# Nanobody substitutions at the surface of an HPr-rel-A system PqqD family protein

An aspartate in a short loop between two strands marks one edge of the site examined here, on an HPr-rel-A system PqqD family protein from Burkholderiales. Beside it lies a partly hydrophobic surface bordered by further acidic residues. The binder is a nanobody (VHH) of 121 residues. All structures and binding effects described here, however plausible, are computed rather than measured.

Target sequence: MAHWQLNELAVLHWRQWQDEWVIFDESSGQTLVADALMAASLMALEEGALSLTELEAQVRDDLQWPASEMLAPRIVTGLEFLSGLGLVRAENP

Starting nanobody sequence: QVQLVESGGGLVQAGGSLRLSCAASGFTFGILAMAWYRQAPGKEREWVAAILSGSGITRYADSVKGRFTISRDNAKNTVYLQMNSLKPEDTAVYYCNVRAVVSRRRTAAYWGQGTQVTVSA

Numbering is sequential along each chain and follows no antibody scheme. Every substitution is in the binder, and each variant is compared with the baseline, the best design up to that point.

## The binder's CDR2 and the target's D19 loop

The first variant carries G54N, and its predicted binding worsens sharply. In the starting design, G54 of CDR2 hydrogen-bonds through its backbone to the target's D19, including a link from main chain to main chain. With asparagine, the complex cannot be modelled reliably. Glycine permits close approaches and backbone angles that other residues resist, and this loop may depend on that freedom.

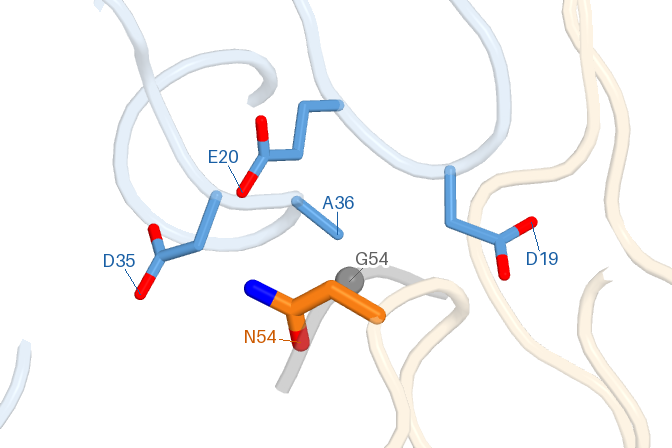
G54N is shown with target residues D19, E20, D35 and A36, with the old side chain in gray, the new one in orange and the target's residues in blue. In every panel, a dashed line is a polar contact in that particular model; some don't hold up in repeat predictions, and the text doesn't count them.

Together, F29S and R104P are expected to leave the nanobody binding much less tightly. F29 in CDR1 makes a backbone hydrogen bond to the target's W21, while R104 in CDR3 only grazes the target's L12. The variant has no dependable binding geometry. Removing the aromatic ring could unsettle CDR1 and proline could distort CDR3, but the two effects cannot be separated.

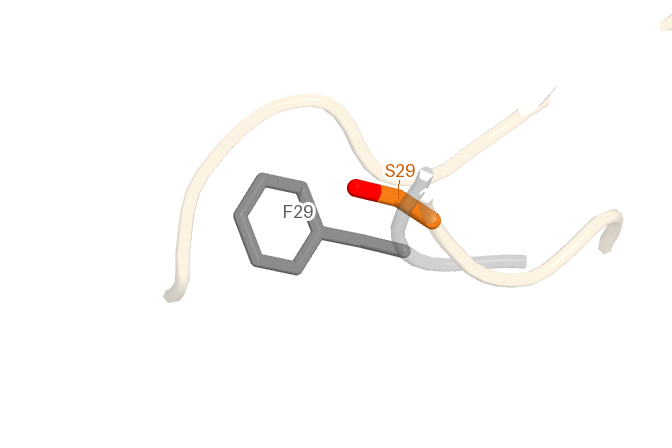
F29S is shown in close-up, with no target residue near enough to be drawn.

For S53K, the predicted effect on binding is strongly unfavorable. S53 of CDR2 rests against the target's D19 and shares a main-chain hydrogen bond with its A36. Lysine might seem a natural partner for an aspartate, yet no convincing complex emerges. The likely inference is that room matters more than charge at this position.

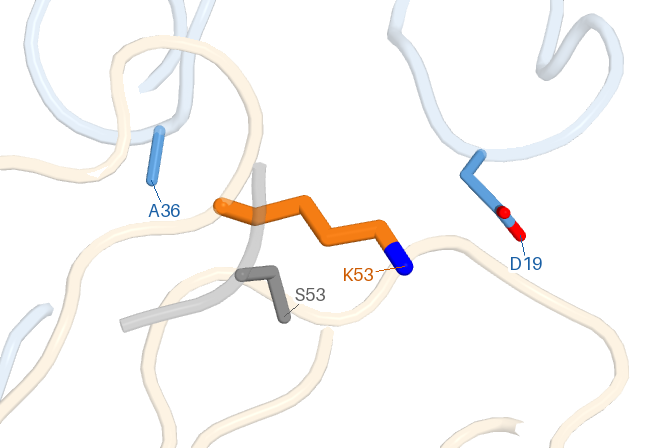
S53K is shown with target residues D19 and A36.

## CDR3 and the target's D61–Q64 segment

With V98L, the modelled complex forms about as readily, and the baseline is retained. Valine and leucine at this CDR3 position both just brush the target's Q64. Elsewhere, the binder's I31 and S53 gain hydrogen bonds to the target's Q16 and W21, respectively. However, the binder's F29 loses its bond to W21, its L32 leaves the target's M43, and its own D62 approaches the like-charged target E69. These changes appear to cancel.

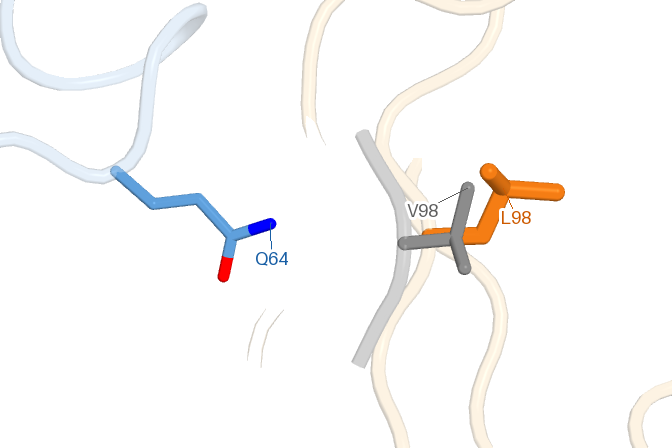
V98L is shown with target residue Q64.

The G54V and R99T double mutant looks, in prediction, like a large step backward. Besides replacing the glycine beside the target's D19, it removes a CDR3 arginine that forms salt bridges with the target's D61 and D62 and hydrogen-bonds to the D61 backbone. No reliable arrangement of the two proteins is found. The result agrees with G54N, although threonine's lack of reach and charge could also contribute.

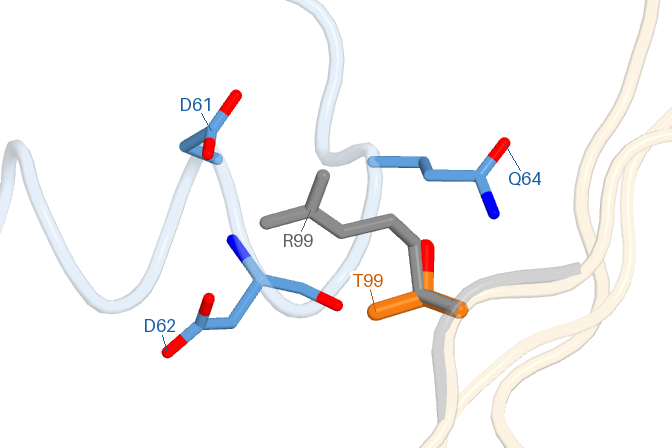
R99T is shown with target residues D61, D62 and Q64, with the variant laid onto the earlier design's pose.

The next variant combines F29Q with R99V, and computed binding worsens. The substitutions affect the binder's backbone bond to target W21 and its salt bridges to target D61 and D62, and the variant's placement is too uncertain to assign new contacts. Valine can supply none of arginine's polar side-chain interactions. Both positions have now changed only alongside other substitutions, so neither can be held responsible alone.

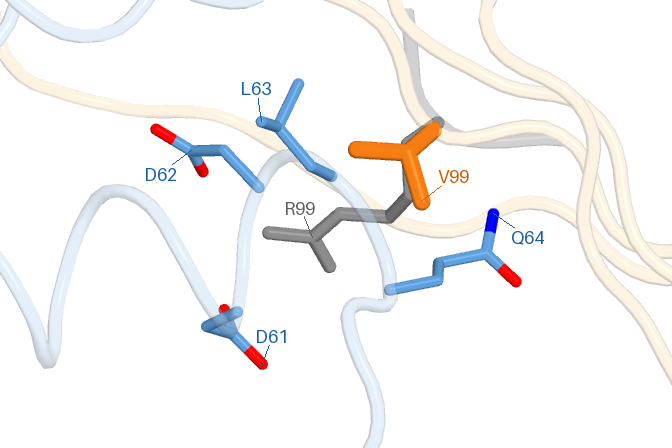
R99V is shown with target residues D61, D62, L63 and Q64, with the variant laid onto the earlier design's pose.

A109S is predicted to leave the nanobody binding more tightly, and it enters the baseline. A109 in CDR3 has no persistent target contact, whereas serine lightly meets the target's Q64. The binder's L32 and A50 now reach the target's L63 and W65, respectively, and its G30 backbone bonds to target Q16. Lost in exchange are the binder's A33 contact with L63, its N97 hydrogen bond to Q64 and its R99 salt bridge with D61. The benefit may come from a small reseating of the nanobody more than from the hydroxyl's own contact.

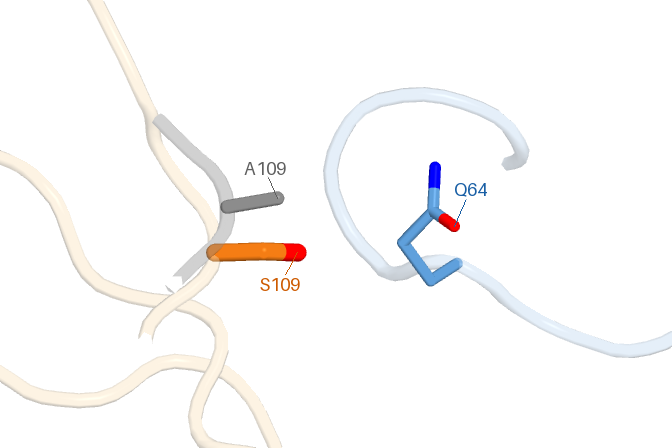
A109S is shown with target residue Q64.

The computed effect of N97H is strongly favorable, and the histidine is carried forward. N97, at the base of CDR3, no longer touches the target consistently in the baseline, and histidine makes only marginal contact with the target's Q64. The binder's L52 gains hydrophobic contact with target L37, while its G30 loses the bond to target Q16. These modest changes do not explain so large a gain.

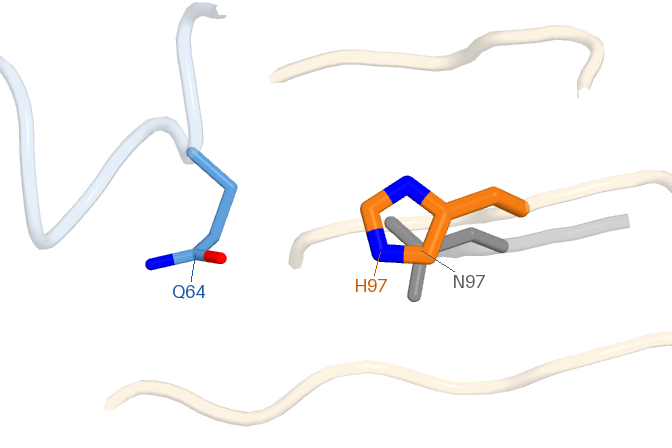
N97H is shown with target residue Q64.

## The hydrophobic center and its borders

Upon V101I, the complex is predicted to form more readily, and this variant becomes the baseline. V101 in CDR3 lies against the target's M43. Isoleucine keeps that contact and extends to the target's W21. Its extra carbon plausibly fills space between the two nonpolar side chains while preserving valine's branched shape.

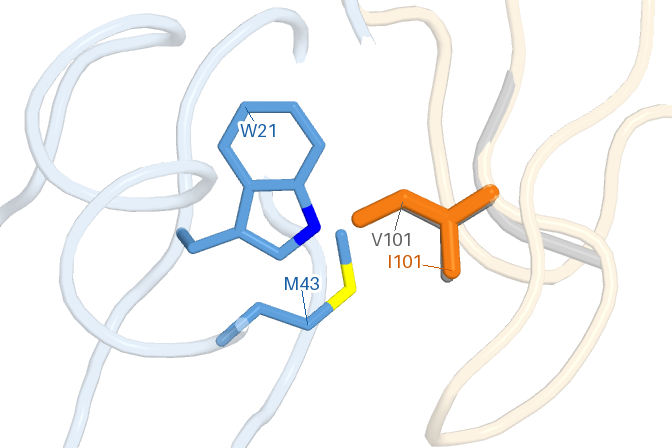
V101I is shown with target residues W21 and M43.

The L52F mutant looks like a major setback for predicted binding. L52 in CDR2 nestles among the target's L37, L63 and W65, and with phenylalanine no trustworthy complex is obtained. Both side chains are hydrophobic, so shape is the likelier problem. A broad, rigid ring may not fit the space that leucine occupies.

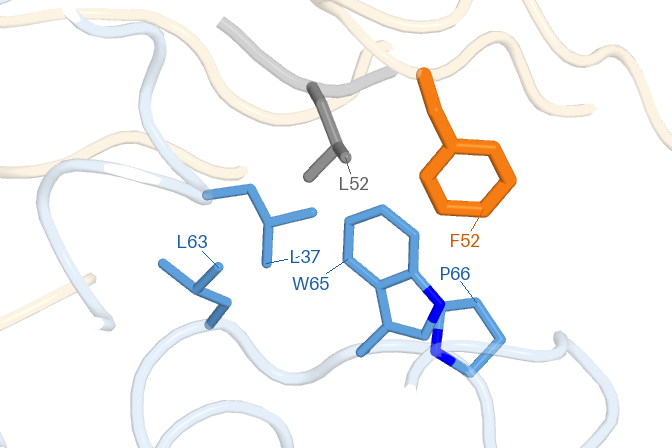
L52F is shown with target residues L37, L63, W65 and P66.

The following variant introduces I57G, and modelled binding weakens. I57 in CDR2 leans against the target's R74, whereas glycine retains only a faint contact with the target's W65. The binder's L52 also parts from target L37 and its R99 fits less closely against target D62, although its T107 gains contact with target M43. Isoleucine probably both covers part of the arginine and steadies CDR2.

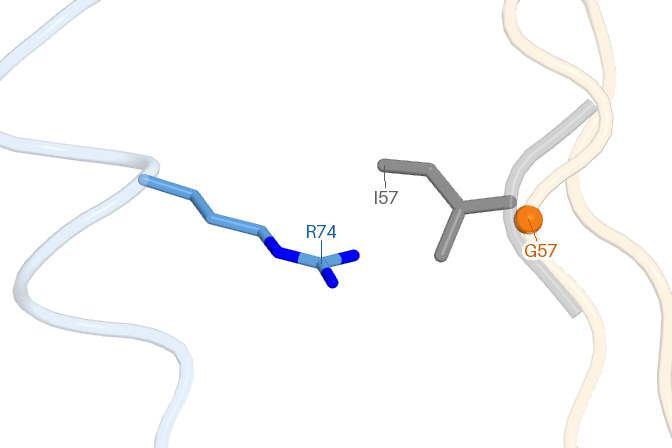
I57G is shown with target residue R74.

S55T with R105P is expected to tighten binding, and both substitutions join the baseline. In CDR2, S55 scarcely reaches the target's D35, while threonine sits against it. In CDR3, R105 has a salt bridge with the target's E47. Proline gives this up but stays in contact with E47 and adds the target's M43, and the neighboring binder residue R104 gains contact with target W14 and M43. Proline may hold the loop in a useful shape, but the gain cannot be divided between the two substitutions.

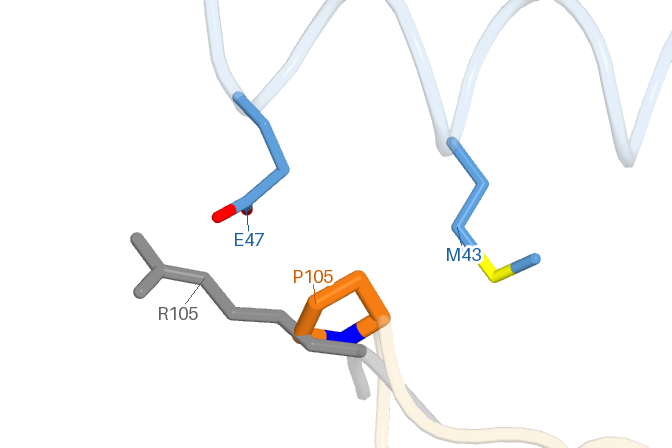
R105P is shown with target residues M43 and E47.

For R99S, the prediction is markedly unfavorable. In this baseline, the binder's R99 hydrogen-bonds to the backbone of target D61 and D62 and lies along target L63 and Q64. Serine keeps the D62 bond and the L63 contact but loses D61 and Q64. This single substitution suggests that arginine's length and multiple hydrogen-bond donors let it span the segment, consistent with the earlier threonine and valine variants.

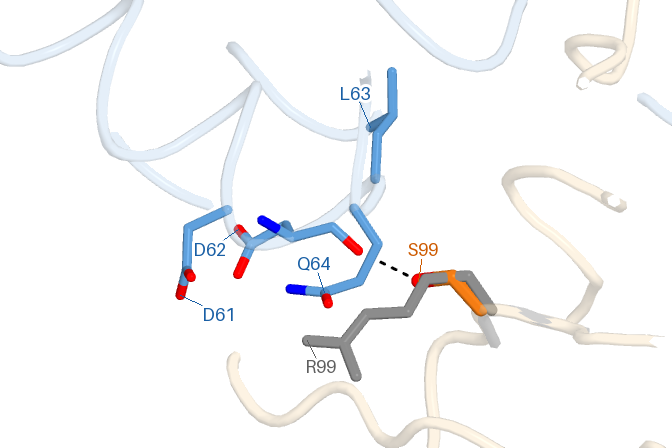
R99S is shown with target residues D61, D62, L63 and Q64.

With S53T, the computed complex forms far less readily. The binder's S53 still adjoins the target's D19 and bonds to the backbone of its A36, but the threonine variant cannot be placed with confidence. Threonine keeps the hydroxyl and adds only a methyl group. Taken with S53K, this points to a tight steric limit.

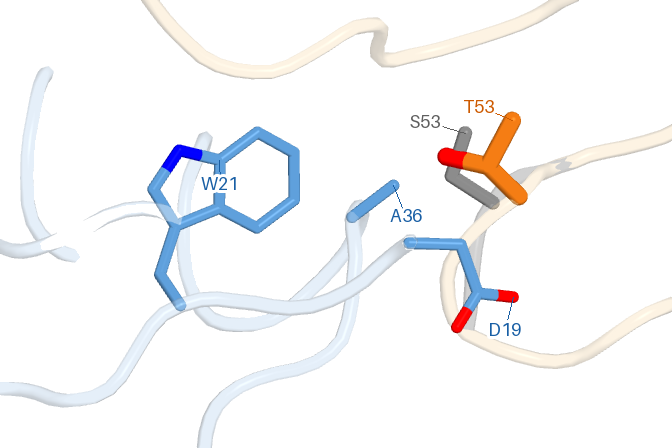
S53T is shown with target residues D19, W21 and A36, with the variant laid onto the earlier design's pose.

## CDR1 and the flanks of CDR3

The S109V mutant is a large step backward in the prediction. The light contact between the binder's S109 and the target's Q64 disappears. The binder's A50, L52 and R99 also lose contact with the target's W65, L37 and L63, respectively. New contacts from binder to target do not compensate: R59 meets P66, R99 regains its salt bridge with D61, and R104 bonds to the L12 backbone. Since serine outperforms both alanine and valine, a small polar side chain seems to support the preferred seating.

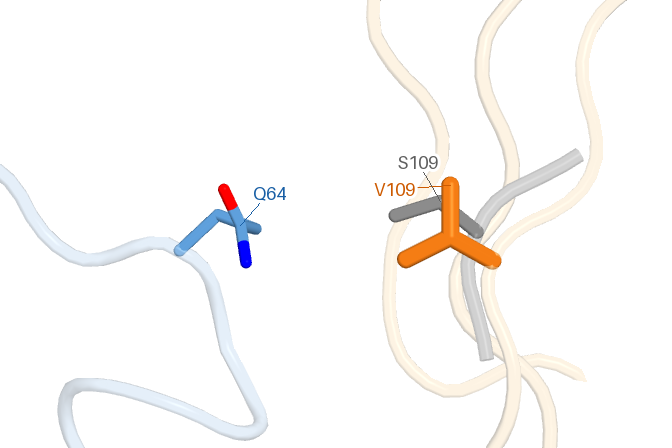
S109V is shown with target residue Q64.

Another variant carries L32F, and predicted binding worsens greatly. L32 in CDR1 fits against the target's W21, A36 and L63. Phenylalanine keeps W21 and A36 and reaches the target's A39, A40, M43 and D62, but loses L63. The wider reach may reflect crowding, so touching more residues need not mean a better fit.

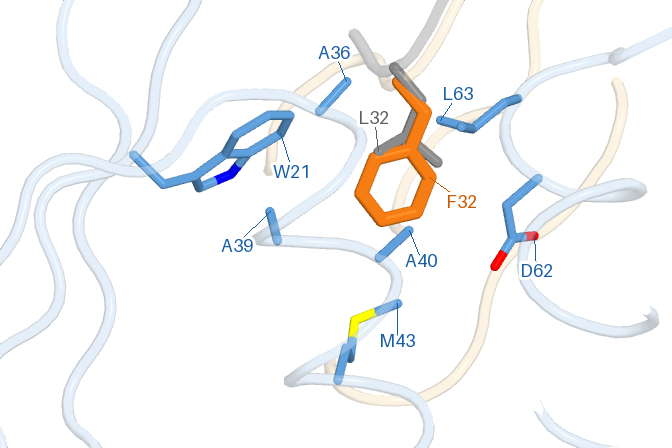
L32F is shown with target residues W21, A36, A39, A40, M43, D62 and L63.

T28S is predicted to leave the nanobody binding about as tightly, and it is not adopted. Either residue at this CDR1 position only skims the target's Q16. Threonine's methyl group apparently contributes little at this edge of the interface.

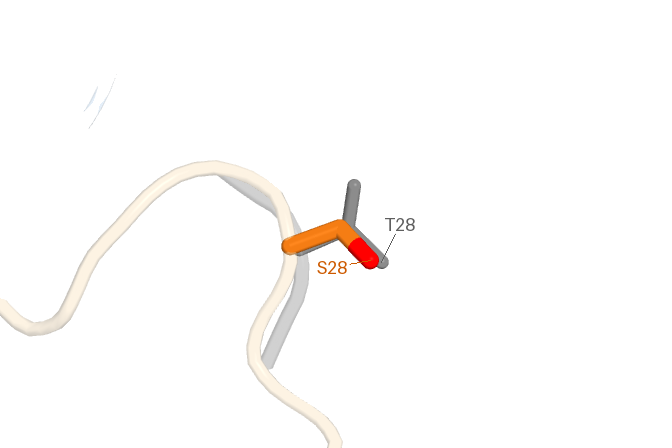
T28S is shown in close-up, with no target residue near enough to be drawn.

The modelled effect of R104Q is strongly unfavorable. R104 in CDR3 lies across the target's W14 and M43 and forms a salt bridge with its E46. Glutamine keeps W14 and hydrogen-bonds to E46 but loses M43, and the binder's R99 loses its bond to the target's D61 backbone. In this baseline, arginine appears to serve through both its long stem and its charged tip.

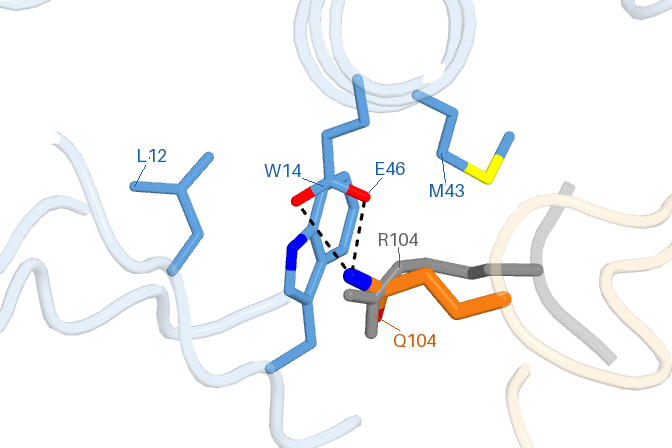
R104Q is shown with target residues L12, W14, M43 and E46.

## The interface as a whole

The best design combines S55T, N97H, V101I, R105P and A109S. Its predicted binding is far better than that of the starting nanobody, and its interface is modelled with confidence.

Final nanobody sequence: QVQLVESGGGLVQAGGSLRLSCAASGFTFGILAMAWYRQAPGKEREWVAAILSGTGITRYADSVKGRFTISRDNAKNTVYLQMNSLKPEDTAVYYCHVRAIVSRPRTASYWGQGTQVTVSA

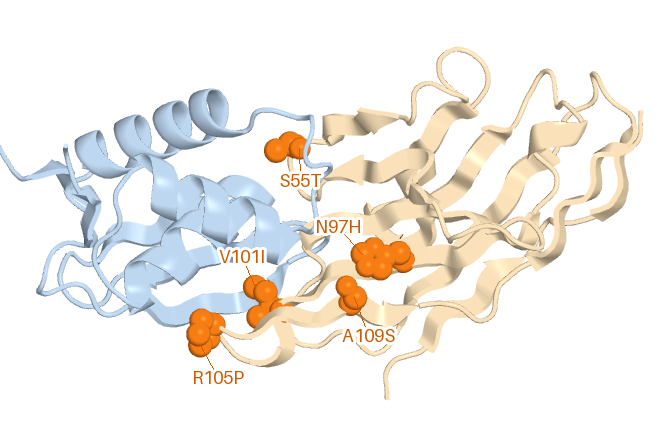
The whole final complex is shown with the target in pale blue, the binder in pale orange and the side chains that differ from the start as orange spheres.

The predictions favor a compact CDR2, with the binder's S53 and G54 making backbone hydrogen bonds to the target's A36 and D19. Over the target's W21, L37, M43, L63 and W65, they favor aliphatic binder side chains: leucine at 32 and 52 and isoleucine at 101. Isoleucine at binder position 57 is also preferred to glycine beside the target's R74.

Around that center, the predictions favor binder arginines at 99, spanning the target's D61–Q64 segment, and at 104, pairing with its E46. The binder's R59 salt bridge to target E69 and N74 hydrogen bond to target D19 are also present in the final design, but are untested. Histidine at 97 and serine at 109 seem to help indirectly, while the binder's T55 and P105 are supported only as a pair.

The substitutions to avoid, on these predictions, are larger residues at binder positions 53 and 54, phenylalanine at 32 or 52, valine at 109, and shorter, neutral replacements for R99 or R104. Despite the target's acidic surface, a positive charge is favored only where the side chain carrying it also fits.